A binder for this site on UPF0102 protein ENV98_00765 had to contend with two kinds of chemistry side by side. The surface, built mainly from helices and strands, mixed nonpolar leucine, valine, isoleucine and phenylalanine side chains with long, positively charged arginines and lysines. Nonpolar groups gain from being shielded from water, whereas charges are costly to bury without a partner.

The target sequence was: MDPRNLGRLGERVAEKFLKKKGYQILSRNFKRKWGELDLVGKKKGKIIFFEVKTSLEKEGFSPENKINRKKKSQLCKISRLYLSENKFPTETPSQIDIIAITISPNHRIRIRHYQNALEDNYY

The starting binder, a 117-residue nanobody (VHH), was: EVQLVESGGGLVQPGGSLRLSCVGSGRTSDFLAMGWYRQAPGQEPEFLARIFDALFEEYADSVKGRFTISRDLAKSTVYLQMDYLKPEDTAVYYCNANTLFSSESAWGQGTQVTVSS

Backbone model:
């Protein structure tokens, strides 16, 4: 499967999953030259920024293990920009979640949702 | 829940064409992929083609270049255009859908295609 198609499928799967779980989807693919947000949702008054990680099962690793310090910093910065541009108050309750999607050779989908996954006191 | 109904099968001469249709009803918003399989007498079921939402298609090597999968979003319908048909394409053709929240696929009842002189 073309890596671009894998990523597009993963984001579509994540969106369908989140809608089924009661999230309101506010934005898709919010991009700037220096960062991007895959999905932005809202549930119970909180804004959730979703990083979607998609892999094929045979790769033998967890997609969420690839979030390094630089990526975490970029996600925090782009999330603040999103809130400002859409006129949310600076102290709006928000968090960053990871949606890890694994696709098997027979096209079975496994979804893991890691809530508030980038909370790290080192920052 | 979800139902799939195939149509468009029939008798055709070698070299001819047929267009199969598969209409989905029920909770079709849960569909992630729709596709076509066939089974000839005495053979194992064979994957033919699949379309993932509105994003991309996959084809079995045996039919690539002769068969085309497509969809009509407004009618919740998936099509299989079959060109240059051969006697070995004779089989029952099944529509299939995979959903996000169930490990089980939805299947139609099948439609017979017969390619004969």
């Amino acid at each position: 499967m073309d890596p671009r198609n894998l990523g597009r499928l993963g984001e579509r799967v994540a969106e369908k999953f989140l809608k089924k779980k009661g999230y309101q989807i506010l934005s898709r693919n919010f991009k700037r030259k220096w960062g991007e947000l895959d999905l932005v949702g809202k549930k119970k008054g909180k804004i959730i920024f979703f990083e979607v990680k998609t892999s094929l099962e045979k790769e033998g690793f967890s997609p969420e293990n690839k979030i390094n310090r630089k990526k975490k910093s970029q996600l925090c910065k782009i999330s603040r920009l999103y809130l400002s541009e859409n006129k949310f108050p600076t102290e709006t309750p928000s968090q960053i979640d990871i949606i890890a999607i694994t696709i098997s050779p027979n096209h079975r989908i496994r979804i893991r949702h890691y809530q508030n996954a980038l909370e790290d006191n080192y920052y | 829940e979800v139902q799939l109904v195939e149509s468009g099968g029939g008798l055709v001469q070698p070299g001819g064409s047929l267009r199969l249709s598969c209409v989905g009803s029920g909770r079709t918003s849960d569909f992630l992929a729709m596709g076509w399989y066939r089974q000839a007498p005495g053979q194992e079921p064979e994957f033919l083609a699949r379309i993932f939402d509105a994003l991309f298609e996959e084809y079995a090597d045996s039919v690539k270049g002769r068969f085309t999968i497509s969809r009509d979003l407004a009618k919740s319908t998936v099509y299989l255009q079959m060109d240059y048909l051969k006697p070995e394409d004779t089989a029952v053709y099944y529509c299939n859908a995979n959903t996000l929240f169930s490990s089980e696929s939805a299947w139609g009842q099948g439609t017979q295609v017969t390619v004969s002189s």

Residues were numbered sequentially along each chain, not by an antibody scheme. All structures and binding outcomes were computed from modeled interfaces, and none was measured. Every replacement was made in the binder, and each variant was compared with the working design, the best sequence up to that point. The starting nanobody could not be placed on the target with confidence.

Taken alone, the Ser29→Phe variant was predicted to bind less tightly than the starting design. It put a large aromatic ring in place of a small hydroxyl side chain in CDR1, the first binding loop. Neither sequence had a reliable binding geometry, so no contact could explain the loss. Ser29 was kept.

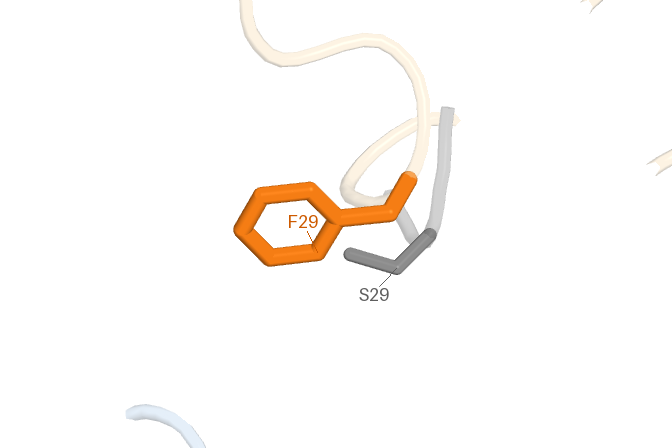
Ser29→Phe is shown with the old side chain gray and the new one orange; target residues, blue in the close-ups, are here too distant to be drawn. Dashes in these pictures mark polar contacts in a single prediction; a bond that most other predictions lack is treated as absent in the text.

For the Leu100→Asn variant, predicted affinity fell relative to the working design. This CDR3 replacement exchanged a hydrocarbon side chain for an amide of similar size, which suggested a preference for nonpolar character, although neither model was certain enough to identify a partner. Leu100 was retained.

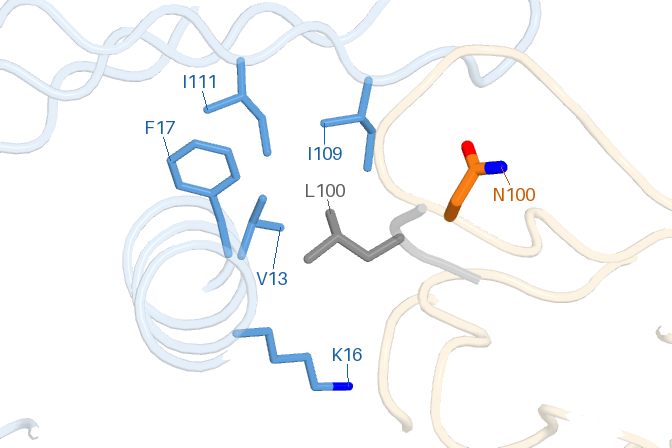
Leu100→Asn is shown with target Val13, Lys16, Phe17, Ile109 and Ile111.

The modeled complex suggested that Phe31→Ile + Leu55→Asp tightened binding. A defined interface emerged, in which the backbone of binder Ile31 hydrogen-bonded to target Lys16, and binder Asp55 in CDR2 formed a salt bridge with target Arg12. A carboxylate plausibly suited this basic helix, but the contributions of the two replacements could not be separated. Both entered the working design.

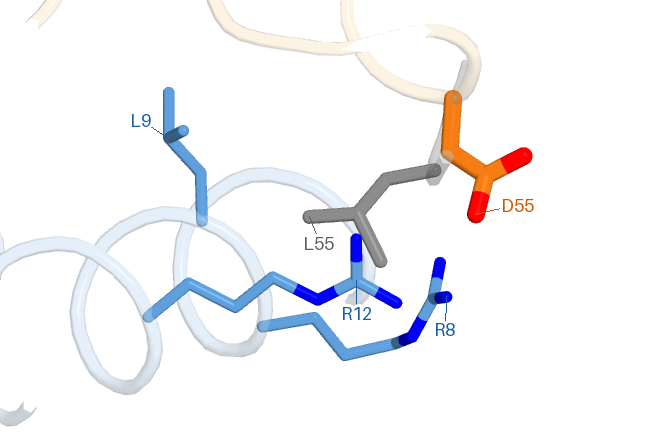
Leu55→Asp is shown with target Arg8, Leu9 and Arg12.

The Leu32→Ile + Asp55→Phe variant was expected to bind less tightly than the new working design. Binder Leu32 had rested against target Val13 and Ile109, whereas isoleucine, which branches closer to the backbone, reached only Ile109. Binder Phe55 lay against target Arg8 and Arg12 but could not form a salt bridge. Either change may have been responsible, and neither was kept.

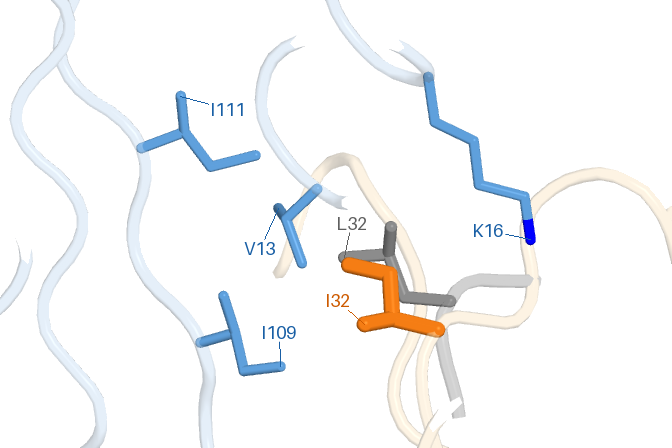
Leu32→Ile is shown with target Val13, Lys16, Ile109 and Ile111.

For Glu58→Leu, computed affinity stayed about level. The glutamate had only grazed target His107, and the leucine packed against it. Binder Phe52 gained contact with target Ile103, and binder Phe56 exchanged target Asn5 for Leu6. Binder Asp53 and Asp55 lost their salt bridges to target Arg12, with Asp53 pairing with target Lys16 instead. These gains and losses may have canceled, and the working design was unchanged.

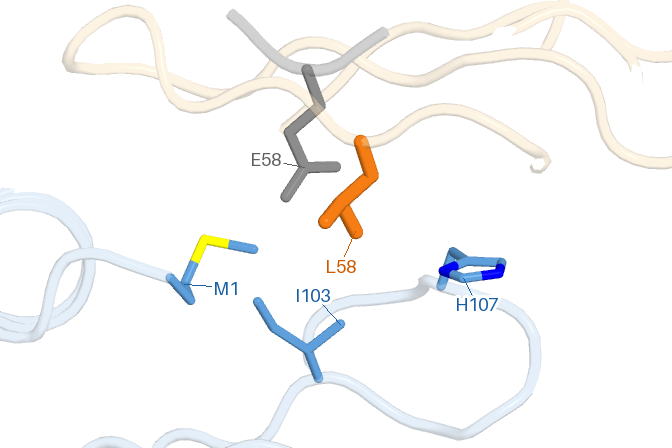
Glu58→Leu is shown with target Met1, Ile103 and His107.

Modeling suggested that Ser103→Leu + Ser105→Gly greatly loosened binding. Both CDR3 serines had made only marginal contact with target Arg108, yet the variant could no longer be placed reliably. Such light contacts did not explain so large an effect, although the added bulk or the flexibility of glycine might have altered the loop. Both serines were kept.

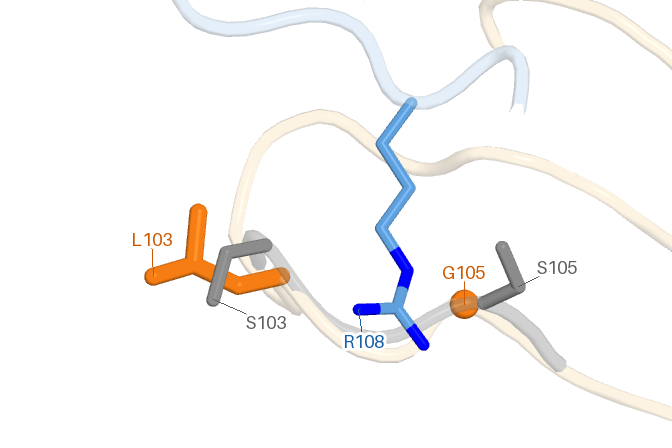
Ser103→Leu + Ser105→Gly is overlaid on the earlier design's pose, beside target Arg108.

The Glu57→Lys + Ser105→Asp variant was predicted to bind about as tightly as the working design. Binder position 57 had no persistent target contact with either charge. Binder Asp105 turned a glancing approach to target Arg108 into a salt bridge, while binder Glu58 settled against target His107 and binder Asn98 hydrogen-bonded to the backbone of target Ile109. The cost of removing water from polar groups may have offset these additions. The pair was not adopted.

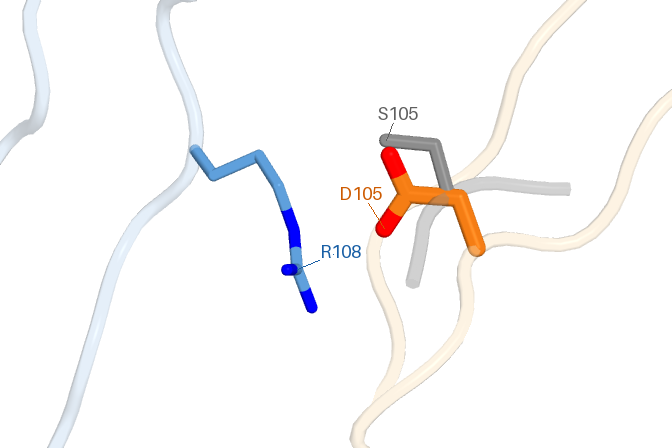
Ser105→Asp is shown with target Arg108.

For Phe52→Gly, predicted affinity fell sharply. The CDR2 ring had packed against target Leu9 and Ile109, spanning a helix and a strand, and without it no dependable binding geometry remained. This single replacement implied that Phe52 was a nonpolar anchor, although glycine may also have made the loop more flexible. Phe52 was retained.

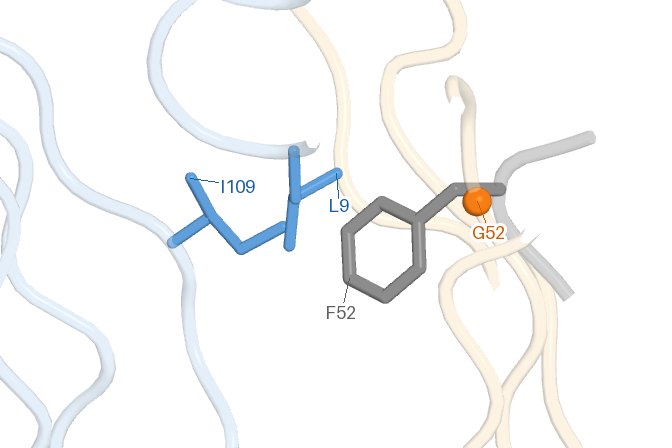
Phe52→Gly is shown with target Leu9 and Ile109.

The models suggested that Ala54→Val loosened binding. Binder Ala54 had no consistent partner on the target, so the loss of a particular contact could not explain why the variant's placement became uncertain. A side chain branched next to the backbone may have fitted this part of CDR2 poorly. Alanine stayed.

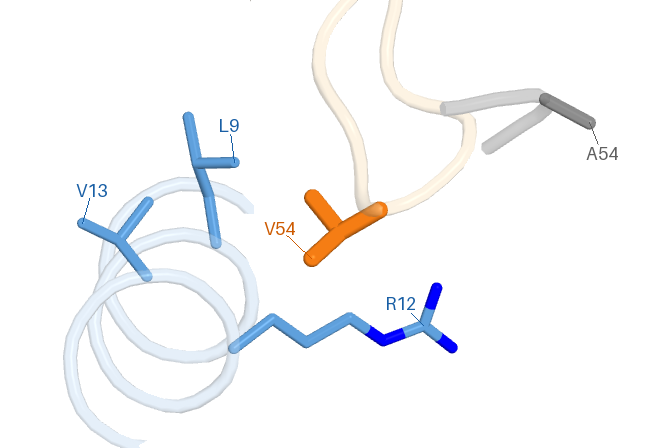
Ala54→Val is overlaid on the earlier design's pose, with target Leu9, Arg12 and Val13.

The Ala54→Glu + Asn98→Gln variant was expected to bind about as tightly as the working design. Binder Glu54, like alanine, made no lasting contact. Binder Asn98 had skimmed target His107, Arg108 and Ile109, whereas the longer glutamine hydrogen-bonded to the His107 backbone and packed against Arg108. Binder Asp53 also gained a salt bridge to target Lys16. The additional contacts brought no clear net benefit, and the pair was set aside.

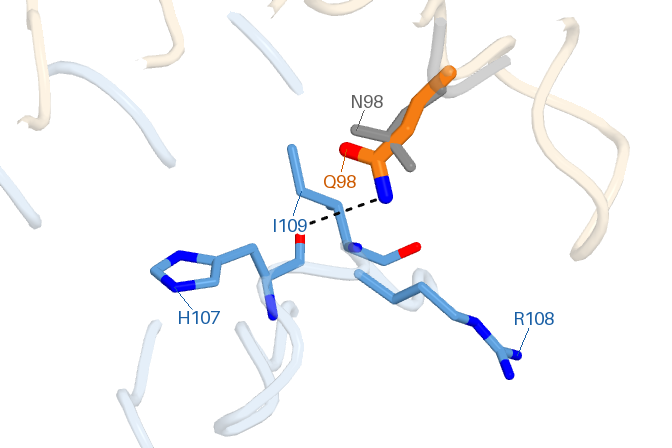
Asn98→Gln is shown with target His107, Arg108 and Ile109.

For Ser103→Pro, computed affinity remained roughly level. The serine had brushed target Arg108, and the proline brushed both Arg108 and Ile109. Binder Asp53 and Asp55 again lost their salt bridges to target Arg12, while Asp53 paired with target Lys16 and binder Ala54 leaned on Arg12. Charge pairings along this helix therefore seemed partly interchangeable. The binder kept Ser103.

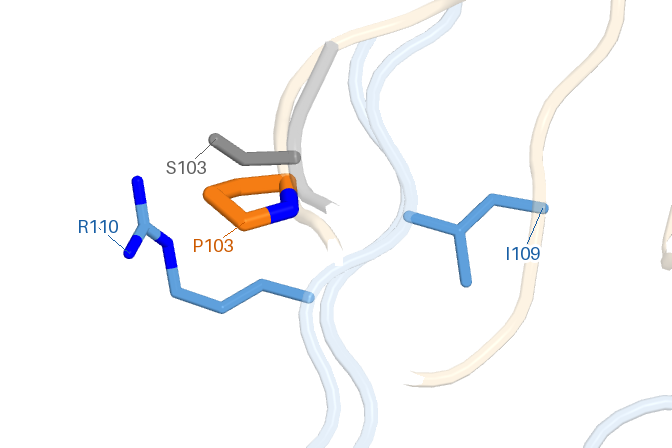
Ser103→Pro is shown with target Ile109 and Arg110.

The modeled complex suggested that Asp53→Glu + Glu58→Leu tightened binding. Binder Asp53 had paired with target Arg12, whereas glutamate, longer by a methylene group, bridged to both Arg12 and Lys16 and packed against target Val13. Binder Leu58 only grazed target Met1, Ile103 and His107.

Elsewhere, the backbone of binder Ser29 bonded to target Lys16, and binder Phe52 and Ala54 gained contact with target Ile103 and Arg8, respectively. Binder Asp55 lost its salt bridge, and binder Phe56 left target Arg8. Because Glu58→Leu alone had been neutral, the longer reach of Glu53 was the likelier cause, though the two may have cooperated. Both were carried forward.

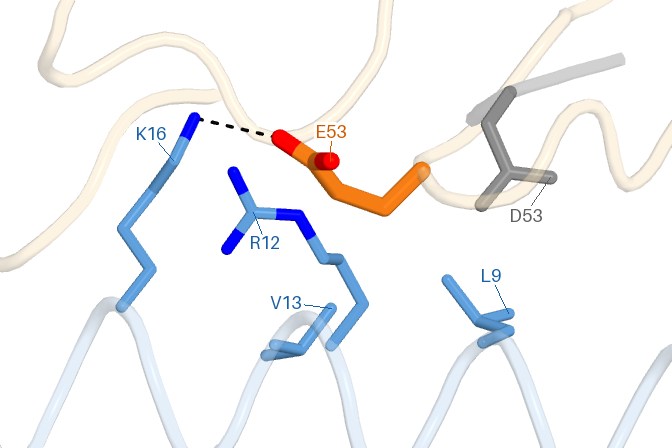
Asp53→Glu is shown with target Leu9, Arg12, Val13 and Lys16, with the old binder overlaid on the new pose.

The Leu32→Phe + Phe101→Ile variant was predicted to bind far less tightly than the working design. Binder Leu32 had fitted against target Val13 and Ile109, and binder Phe101 against target Phe17, Lys20 and Lys21. The variant had no well-defined placement. Crowding at position 32, loss of the broad aromatic face at 101, or both could have been responsible. Neither replacement was kept.

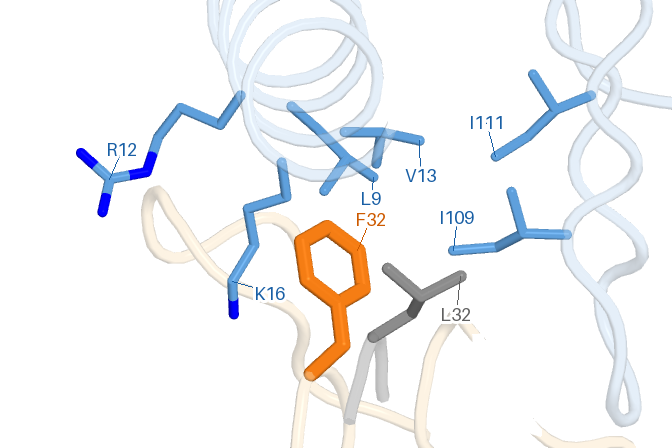
Leu32→Phe is shown with target Leu9, Arg12, Val13, Lys16, Ile109 and Ile111.

For Asn98→Gln on its own, predicted affinity rose. In the working design, binder Asn98 by now packed against target Arg108 and hydrogen-bonded to the backbone of target Ile109. Glutamine preserved both interactions and added packing against Ile109. This apparently outweighed the loss of the salt bridge from binder Glu53 to target Arg12 and of the backbone hydrogen bond from binder Ser103 to target Arg108. The earlier neutral result with glutamine might have reflected the accompanying Glu54 or the different residues then at 53 and 58. Gln98 joined the working design.

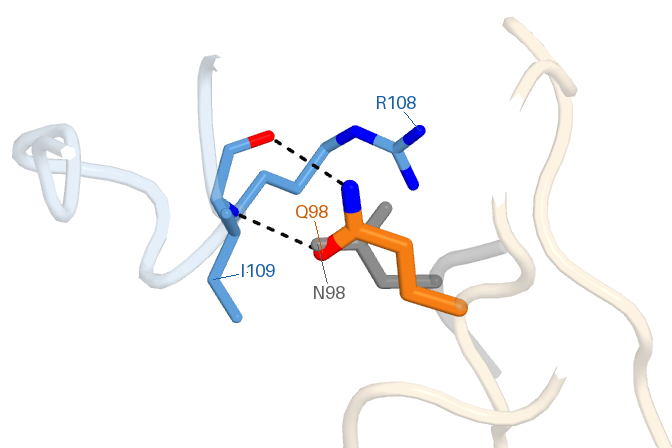
Asn98→Gln is shown with target Arg108 and Ile109.

The modeled complex suggested that Phe56→Leu + Leu100→Met left binding essentially unchanged. Binder Phe56 had covered target Met1, Asn5, Leu6, Leu9 and Ile103, of which leucine retained only Met1. Binder Met100 matched the packing of Leu100 against target Lys16, Phe17 and Lys20. Binder Glu53 withdrew from target Arg12, but new hydrogen bonds from binder Ser29 to target Lys20 and from the binder Ser103 backbone to target Arg108 may have compensated. The pair was not adopted.

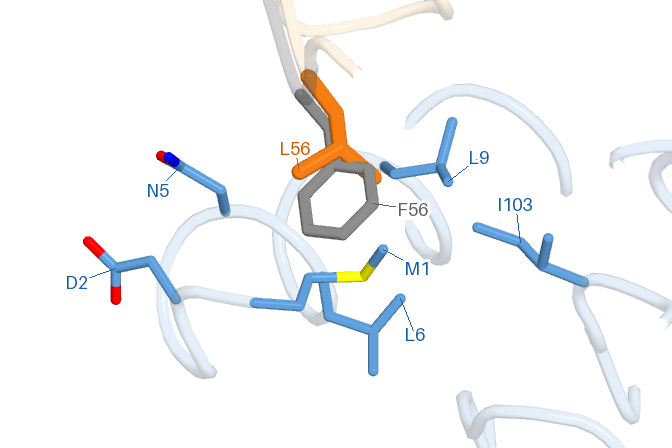
Phe56→Leu is shown with target Met1, Asn5, Leu6, Leu9 and Ile103.

Taken alone, Leu58→Asn was expected to weaken binding greatly. Binder Leu58 had lightly touched target Met1, Ile103 and His107, while asparagine packed against His107 and hydrogen-bonded to it. Polar contacts also appeared elsewhere, but binder Arg50 lost its bond to the target His107 backbone, and binder Phe52 lost contact with target Ile103. Glutamate had been tolerated here, so polarity alone was an unlikely cause; the short amide may instead have disturbed its neighbors. Leu58 was kept.

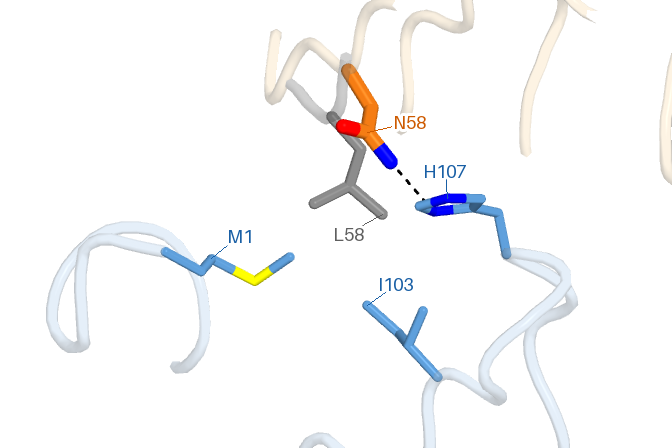
Leu58→Asn is shown with target Met1, Ile103 and His107.

For Phe52→Gly + Phe101→Gly, computed affinity fell. The packing of binder Phe52 against target Leu9, Ile103 and Ile109 shrank to a faint contact with Leu9, and binder position 101 lost its hold on target Phe17, Lys20 and Lys21. Reduced nonpolar burial was the probable cause, though the contacts did not explain why the penalty was milder than for Phe52→Gly alone in an earlier working design. Both rings were retained.

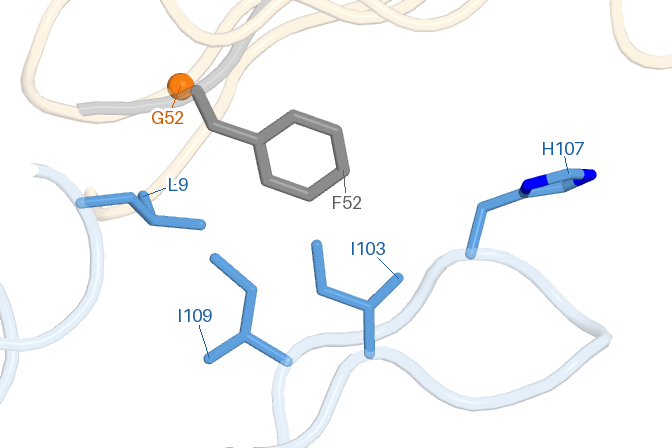
Phe52→Gly is shown with target Leu9, Ile103, His107 and Ile109.

The modeled complex suggested that Ile31→Trp + Glu53→Phe loosened binding severely. Binder Trp31 lacked the backbone hydrogen bond to target Lys16. Binder Phe53 still lay against target Arg12, Val13 and Lys16 but could not pair with the lysine's charge. Among other shifts, binder Leu32 moved from target Val13 to Lys16, and binder Phe52 parted from target Ile103. Surrounding Lys16 with nonpolar groups in place of polar partners was plausibly costly, although neither replacement was tested alone. Both were discarded.

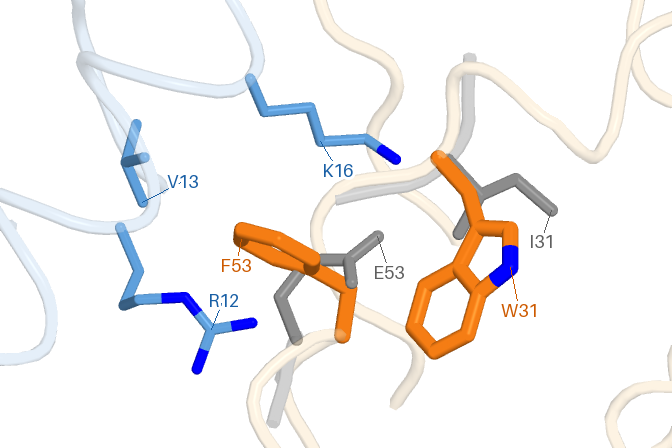
Ile31→Trp + Glu53→Phe is shown with target Arg12, Val13 and Lys16, with the old binder overlaid on the new pose.

The Asp30→Val + Phe56→Pro variant was predicted to bind far less tightly than the working design. Binder Asp30 had formed a salt bridge with target Lys20, and binder Phe56 had covered the patch around the target's amino terminus. The variant could not be positioned with confidence. Since leucine had been tolerated at 56, the lost charge or proline's backbone constraint seemed likelier causes than removal of the ring alone. Neither replacement was kept.

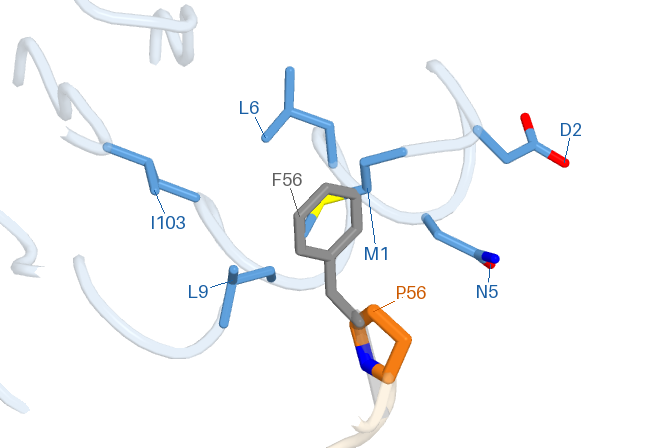
Phe56→Pro is shown with target Met1, Asn5, Leu6, Leu9 and Ile103.

The best design overall carried Phe31→Ile + Asp53→Glu + Leu55→Asp + Glu58→Leu + Asn98→Gln. It had a confidently modeled interface and was predicted to bind far better than the starting nanobody.

Its sequence was: EVQLVESGGGLVQPGGSLRLSCVGSGRTSDILAMGWYRQAPGQEPEFLARIFEADFELYADSVKGRFTISRDLAKSTVYLQMDYLKPEDTAVYYCNAQTLFSSESAWGQGTQVTVSS

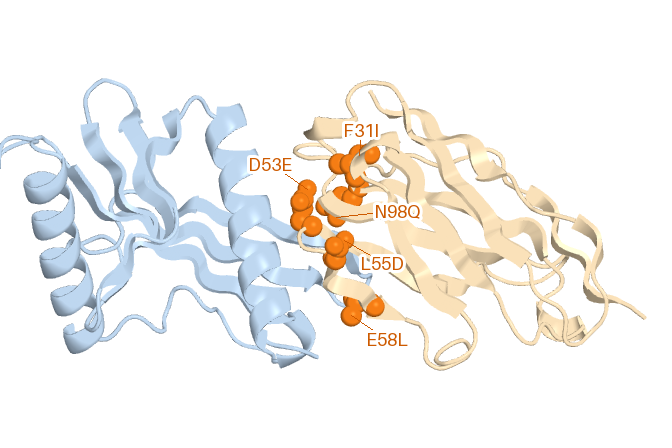
The whole final complex is shown with the target pale blue, the binder pale orange and the side chains that differ from the start as orange spheres.

Overall, the predictions favored a binder that covered the site's nonpolar patches while giving its lysines polar partners. The packing came chiefly from binder Phe52 across target Leu9, Ile103 and Ile109, binder Leu32 against target Val13 and Ile109, and binder Leu100 and Phe101 around target Phe17 and the nearby lysines. Binder Phe56 covered the amino-terminal patch, although leucine there was tolerated together with methionine at 100.

On the basic helix, the favored arrangement was a glutamate at binder position 53 reaching target Lys16, supported by the backbones of binder Ser29 and Ile31, with binder Asp30 facing target Lys20. Along the strand, it was binder Gln98 and Arg50 bonding to the backbones of target Ile109 and His107, respectively, with CDR3 serines beside target Arg108.

The predictions argued against glycine at binder position 52, asparagine at 58 or 100, valine at 54 and phenylalanine at 29. On the weaker evidence of paired replacements, they also disfavored aromatic side chains at 31, 32, 53 or 55, isoleucine at 32, valine at 30, proline at 56, loss of the ring at 101, and leucine at 103 with glycine at 105. Extra salt bridges and hydrogen bonds were not enough in themselves, and the predictions instead favored modestly longer polar side chains that added packing while leaving the nonpolar anchors in place.